Target, an S-protein homolog from Amygdaloideae: MSSNVVFLLVTTLLAMAAQCNANFPYYFGDFKVSIRNGFSGNIKLEVNCTSFDDDLGRHWLRKGETYSFSFHTDILGTTTWDCRLATQDAPLGTSQLFKCDYDFLKKCDFRECKWDVRDDTEYLLDIPQNKYVRWAHT

Starting design, a 68-residue minibinder: MTYKVRLKDDGPLDPDNIIGIMVEKDGDKYHDFVYYKFAGEDFDEDDSEYVEITEEEYEEIERKRAEQ

Structure prediction before any mutation:
């Protein structure tokens, strides 16, 4: 194969990858996830966030406390954080509190996904609207 | 791992006097630090006010927090 054909094949493959992730520039960079214990009562919240590569361990939050962590996303836009939530009495379930999805990250203002865990469910701060909203986890 | 705390005042290493805990995993750019705020107080992300503690001290603090 000539160098020109190899160059064209490599640039074409890179273009195809960019088309598969059309929002790539918005997914790549430094991000922060924040999780607040927004319970109305004096209830402790346990948070354990994991990614493919890392397990951040268990962290207990008293009422009104926030757990935060920062990270770089991967170049392929596949970074996710799944966080197990629990109280002293019961597990609450696992929610994906970070993913490389344009509509999701737009609410994070492409920098910080702020979650408020309340009595009924977790709420995501829509930073552009300055309003907490429910987010439908897929 | 490096463990750091921010104290409310010059008092003891005790859950009631701790307003932030930071845990850093050396050499891991994805998790440079971990911290949290106490209820009703704004938290300054500037880590110059954090003091380093031992892993044993960190474990004792977390044990006490779990008991409250």
């Amino acid at each position: 194969m000539s160098s020109n054909v190899v160059f064209l094949l490599v640039t074409t493959l890179l273009a195809m990858a960019a088309q598969c992730n059309a929002n790539f520039p918005y997914y790549f960079g430094d991000f922060k996830v924040s999780i607040r214990n927004g319970f109305s009562g004096n209830i402790k919240l346990e948070v354990n966030c994991t990614s493919f590569d890392d397990d951040l361990g268990r962290h207990w939050l008293r009422k009104g406390e926030t757990y935060s962590f920062s990270f770089h996303t991967d170049i392929l836009g596949t970074t996710t954080w799944d966080c197990r939530l629990a109280t002293q009495d019961a597990p609450l379930g696992t929610s994906q509190l970070f993913k490389c999805d344009y509509d999701f990250l737009k609410k994070c203002d492409f920098r910080e996904c702020k979650w408020d865990v309340r009595d009924d469910t977790e709420y995501l701060l829509d930073i552009p609207q300055n309003k907490y909203v429910r987010w439908a986890h897929t | 791992m490096t463990y750091k705390v921010r104290l409310k005042d010059d008092g003891p290493l005790d859950p009631d006097n701790i307003i932030g805990i930071m845990v850093e995993k050396d050499g891991d750019k994805y998790h440079d630090f971990v911290y949290y705020k106490f209820a009703g107080e704004d938290f300054d992300e500037d880590d110059s006010e954090y003091v380093e503690i031992t892993e044993e001290e960190y474990e004792e603090i977390e044990r006490k927090r779990a008991e409250q």

The site lay mainly along the target's strands, around His59 to His72. The binder's third strand rested there, with Val34, Tyr35 and Tyr36 packed against target Tyr67, Ser68, Leu61 and Glu65, and salt bridges lay around the edges. All structures and outcomes were computed, not measured. Each mutant was compared with the template, the best design up to that point.

## V34P and A39D

The prediction for V34P with A39D suggested poorer binding, and the template stayed. Binder Val34 had packed on target Tyr67, while Ala39 grazed target Glu65. The mutant had no reliable pose, so explanations are tentative: proline cannot donate a strand's backbone hydrogen bond, and aspartate may have repelled Glu65.

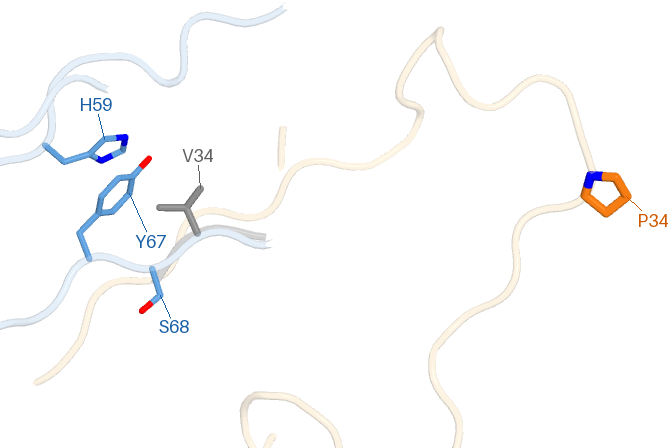
V34P is overlaid on the earlier pose near target His59, Tyr67 and Ser68, with the old side chain gray, the new orange and target residues blue. Throughout, dashed lines are the polar contacts of just the one model drawn; the discussion ignores those that don't recur across predictions.

## K37I and F38V

For K37I with F38V, the computed verdict was a much improved binder, which became the template. Both positions in the third strand had only brushed the target. Ile37 now packed on target Leu61 and Glu65, and Val38 formed a backbone hydrogen bond with target Thr66, though binder Gln68 lost its bonds to target Lys44 and Arg62. Both new residues are β-branched and favor strands, which probably helped binder and target pair edge to edge.

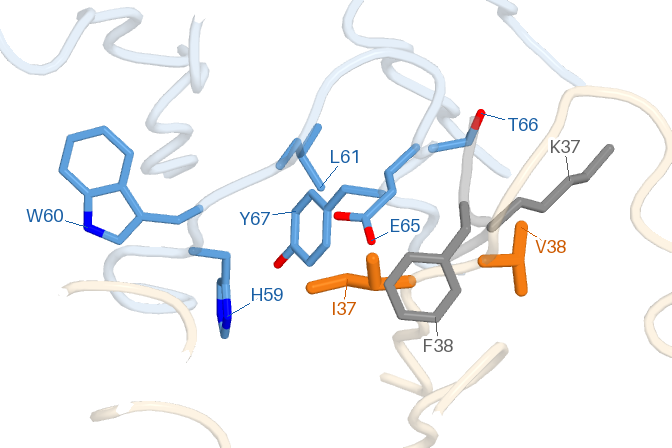
K37I and F38V are shown near target Leu61, Glu65 and Thr66, with the old binder overlaid on the new pose.

## V34E and R65Y

With V34E and R65Y, predicted association was strongly disfavored relative to the template. Glu34 contacted target His59 and Tyr67 but gave up valine's backbone bond to target Ser70. In the binder's helix, Tyr65 packed on target Arg62, losing arginine's salt bridge to target Glu65 and its bond to the Trp60 backbone. Either loss could have outweighed the new contacts.

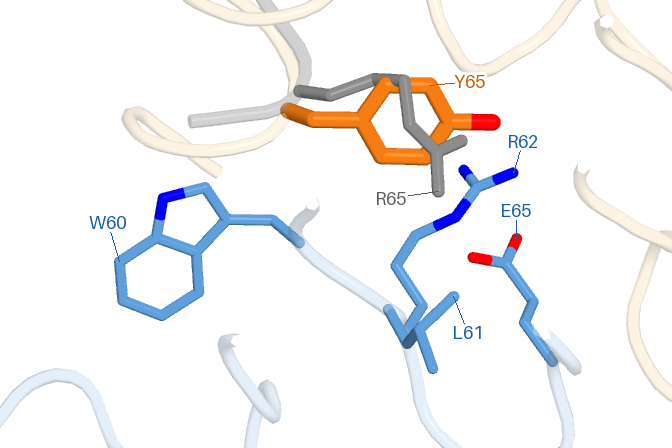
R65Y is shown with target Trp60, Leu61, Arg62 and Glu65.

## D16N and Y30D

The D16N and Y30D mutant was predicted to perform better and became the template. In the binder's loops, Asn16 gave up aspartate's salt bridge to target Arg62, and position 30 only skimmed target His72 before and after. These contacts did not explain the gain, but the bridge appeared dispensable.

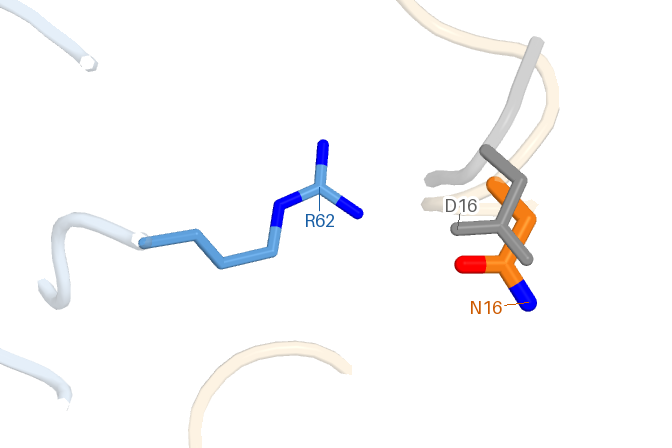
D16N is shown beside target Arg62.

## E62G and Q68I

E62G with Q68I made a looser partner in the prediction and was not kept. Binder position 62 lost faint contact with target Arg58 and His59, while the terminal residue 68 remained marginal near target Lys44. Binder Tyr35 gained packing on target His59. The contacts explained little, though glycine may have destabilized the helix.

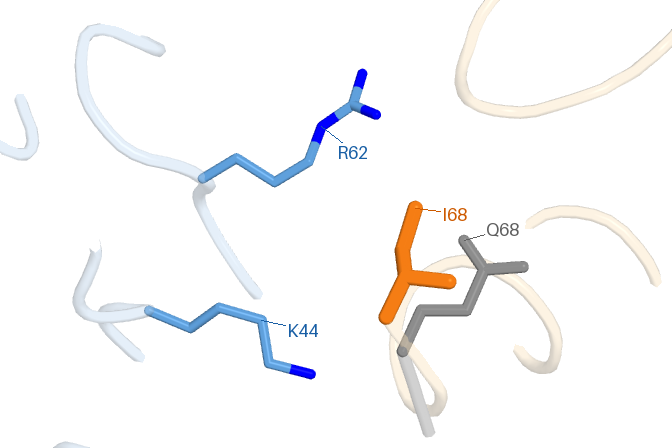
Q68I is shown with target Lys44 and Arg62.

## F33N and I37K

Modelling F33N with I37K suggested far poorer binding. Binder Phe33, in the loop before the third strand, had covered target Asp54, Leu56, Phe71 and Trp81; asparagine kept only Leu56. Lys37 hydrogen-bonded to target His59, abandoning isoleucine's packing on Leu61, Glu65 and Tyr67. Both mutations put polar groups on largely hydrophobic patches, a likely cost.

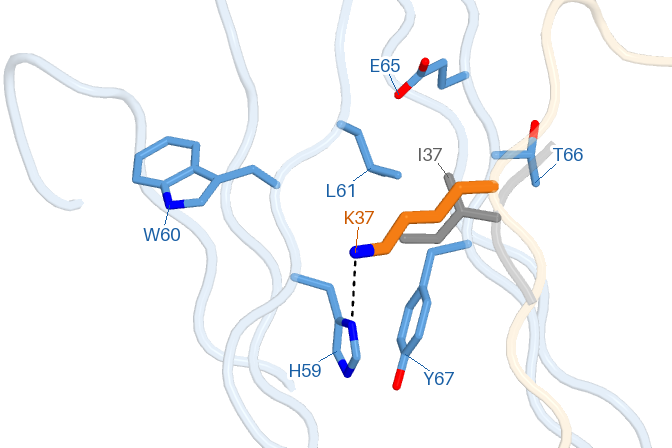
I37K is shown with target His59, Leu61, Glu65 and Tyr67.

## N16E, A39V and E62N

The computed verdict on N16E, A39V and E62N was a badly impaired binder. All three positions touched the target lightly at most, before and after. Elsewhere, binder Ile37 lost its packing on target Leu61 and Glu65, and binder Tyr36 lost a hydrogen bond to target Lys32. The bulkier Val39 may have shifted the strand, but its effect was not isolated.

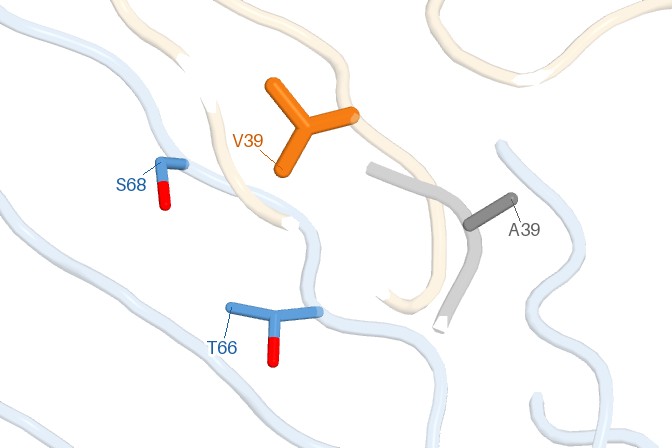
A39V is shown near target Thr66 and Ser68, with the old binder overlaid on the new pose.

## N16D, V34A and Y36Q

With N16D, V34A and Y36Q, predicted association was strongly favored, and this mutant became the template. The restored Asp16 only grazed target Arg62. Ala34 and Gln36 kept their backbone bonds to target Ser70 and Ser68, although tyrosine's packing on Ser68 and bond to target Lys32 disappeared.

Binder Gly40 gained a backbone bond to target Gly64, and binder Ile18 gained one to target Arg62. Binder Tyr35 exchanged target Leu56 for His59. Smaller side chains may have let the strand settle and pair over a greater length.

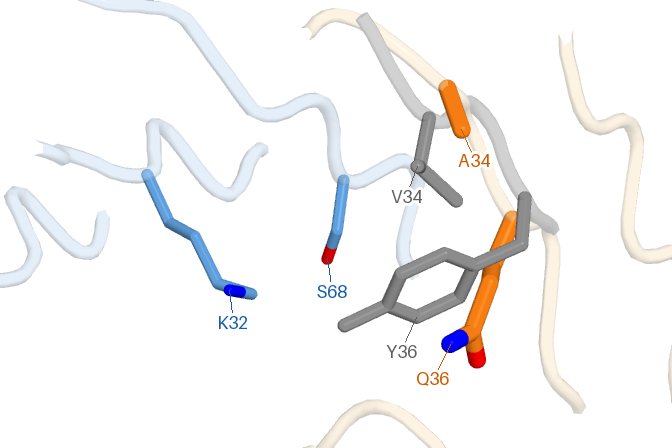
Y36Q and V34A are shown with target Lys32 and Ser68.

## F33L, A34K and V38F

The F33L, A34K and V38F mutant was expected to perform far worse than the template. Leu33 packed on target Leu56, Phe69 and Trp81 but lacked phenylalanine's backbone bond to target Ser70. Lys34 and Phe38 kept their backbone bonds, while binder Gly40 lost its bond to target Thr66 and binder Phe43 left target Lys32. Added bulk may have unsettled the strand's ends, despite three new salt bridges.

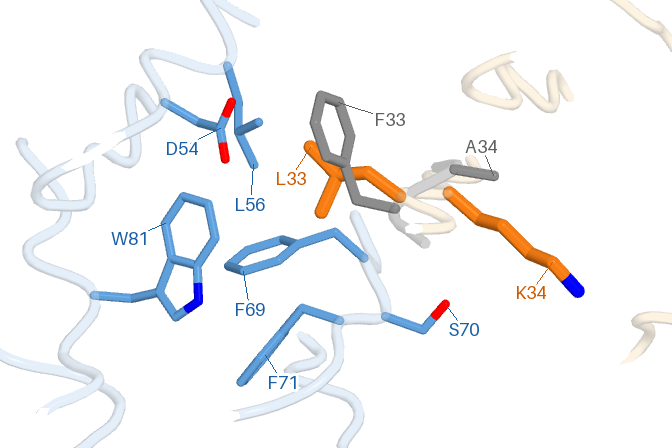
F33L and A34K are shown with target Leu56, Phe69, Ser70 and Trp81.

## L13D and A34E

L13D with A34E gave a much looser predicted partner. Binder loop position 13 had no lasting target contact in either form. Glu34 lost the backbone bond to target Ser70, as it had earlier, and binder Ile37 and Gly40 lost contacts with target Tyr67 and Thr66. Glutamate seemed to disturb strand pairing, although L13D might also have harmed the binder's fold.

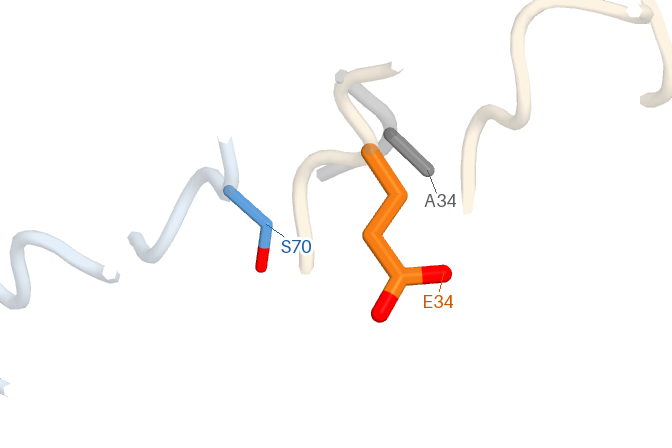
A34E is shown beside target Ser70.

## P15E, F33N and A66Q

Calculations on P15E, F33N and A66Q suggested much poorer binding. Loop residue Glu15 added a salt bridge to target Arg62, and Asn33 kept the Ser70 backbone bond while contacting target Asp54 and Leu56. Helix residue Gln66 swapped a backbone bond from target Lys44 to Gln88. However, binder Gly40, Asp42 and Phe43 lost contacts with target Thr66, Lys114 and Lys32, respectively, which probably mattered more.

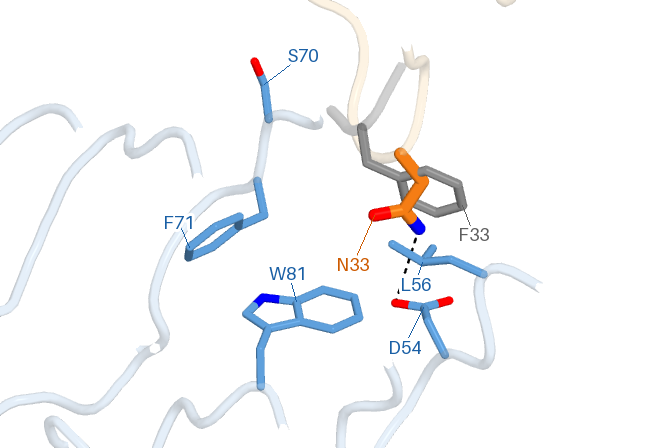
F33N is shown with target Asp54, Leu56 and Ser70.

## F33P and G40P

For F33P with G40P, the predicted verdict was a severely impaired binder. Both prolines packed on the target, but position 33 lost its backbone bond to target Ser70, and position 40 its bonds to target Gly64 and Thr66. Binder Asp42 and Phe43 also lost their contacts. Proline's rigid ring and missing amide hydrogen probably disrupted pairing at both ends of the strand.

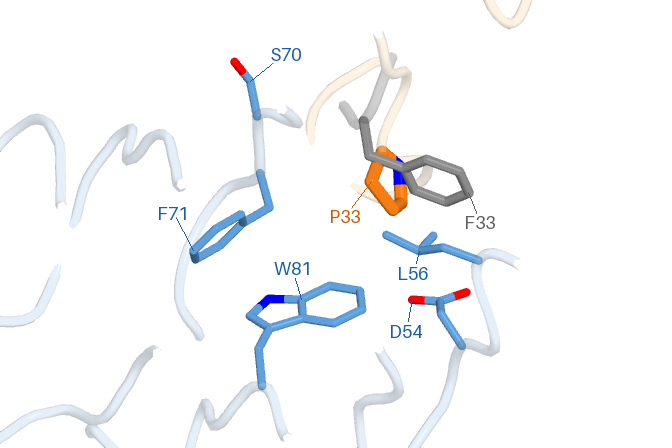
F33P is shown with target Asp54, Leu56, Ser70 and Trp81.

## Q36V and I37A

With Q36V and I37A, modelled association was heavily disfavored. Val36 kept the backbone bond to target Ser68 and added packing on Tyr67. Ala37 lost isoleucine's packing on target Leu61, Glu65 and Tyr67, and binder Gly40 lost both its backbone bonds. A methyl group was probably too small to anchor this part of the strand.

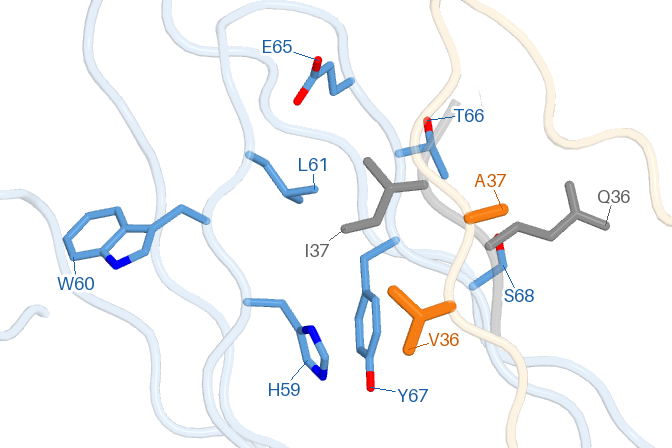
I37A and Q36V are shown with target Leu61, Glu65, Tyr67 and Ser68.

## F33I and F43S

The F33I and F43S mutant performed worse in the prediction. Ile33 packed on target Asp54, Leu56 and Trp81 but lost the Ser70 backbone bond. In the loop after the strand, Phe43 had lain against target Lys32 and Glu112, whose long side chains can support a ring. Serine made no lasting contact, and binder Asp42 lost its salt bridge. Either mutation could have been responsible.

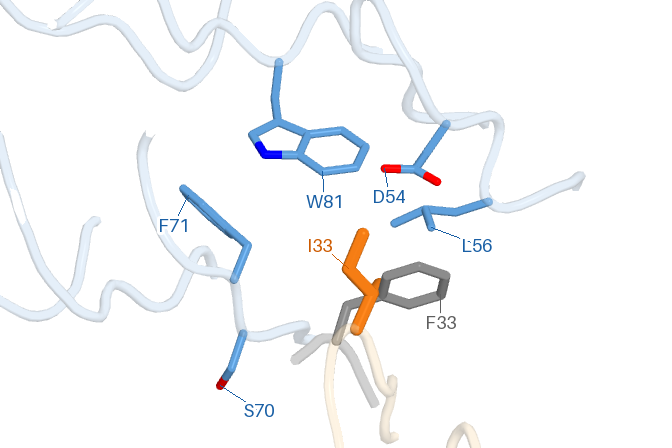
F33I is shown with target Asp54, Leu56, Ser70 and Trp81.

## A39L and D42R

A39L with D42R was expected to make a far looser partner. Leu39 packed on target Glu65, which alanine had only brushed. Arg42 lost aspartate's salt bridge to target Lys114, and binder Phe43 left target Glu112. Reversing the charge opposite a lysine was a plausible cause, though crowding at position 39 may have contributed.

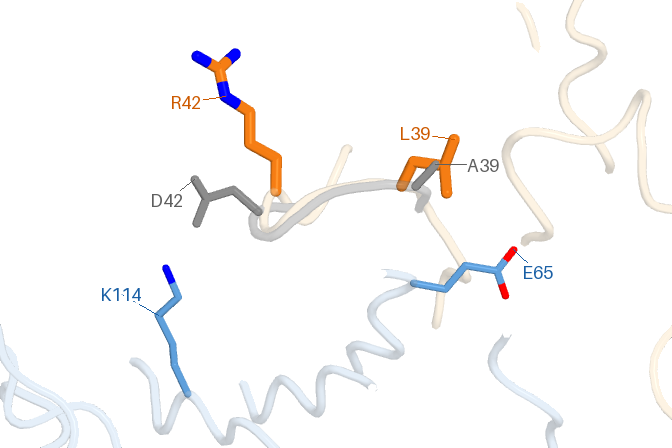
D42R and A39L are shown with target Glu65 and Lys114.

## Y35H and A39P

Modelling Y35H with A39P suggested far poorer binding. His35 retained tyrosine's packing on target His59, Tyr67 and Phe69 and added a hydrogen bond to Tyr67. Pro39, like alanine, only skimmed the target. Yet binder Ile18, Asp42 and Phe43 lost contacts with target Arg62, Lys114 and Glu112, so proline may have redirected the loop after the strand.

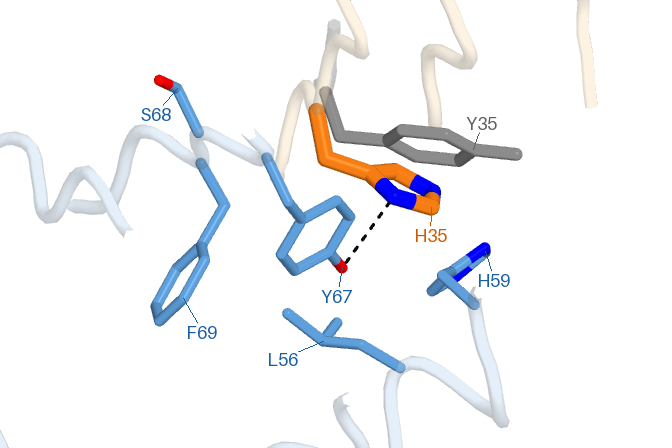
Y35H is shown with target His59, Tyr67 and Phe69.

## What the predictions favor

The best design was the N16D, V34A and Y36Q mutant: MTYKVRLKDDGPLDPDNIIGIMVEKDGDKDHDFAYQIVAGEDFDEDDSEYVEITEEEYEEIERKRAEQ

It differed from the start by Y30D, V34A, Y36Q, K37I and F38V. Its predicted binding was far better, and its interface was modelled with confidence.

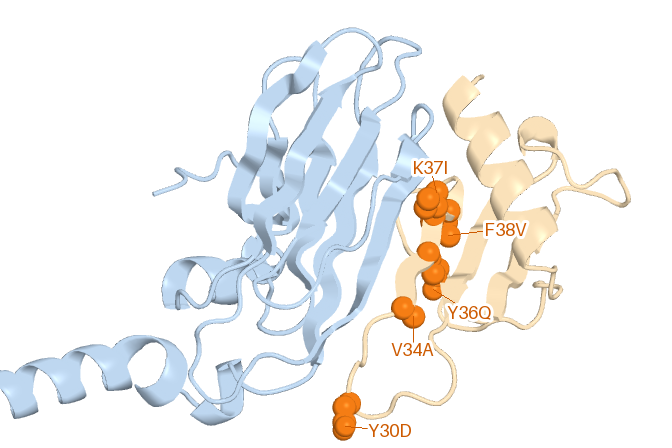
The final complex shows the target in pale blue, the binder in pale orange and the changed side chains as orange spheres.

Mutations always came in groups, so preferences at single positions remain inferences. Above all, the predictions favor backbone pairing of binder residues 33 to 40 with target Ser70, Ser68, Thr66 and Gly64. They favor Phe33, a small residue at 34, an aromatic at 35 against target His59, Tyr67 and Phe69, and a branched hydrophobe at 37 against target Leu61, Glu65 and Tyr67. Gln36, Val38, Ala39 and Gly40 complete this stretch.

Beyond it, they favor an acid at binder position 42 facing target Lys114, an aromatic at 43 on target Lys32 and Glu112, and Arg65 bridging to target Glu65. They argue against proline in or beside the strand, long charged residues at 34, lysine or alanine at 37, and added bulk at 38 or 39. Extra peripheral salt bridges repeatedly appeared in mutants with much poorer predicted binding, and are not worth trading for strand pairing or packing.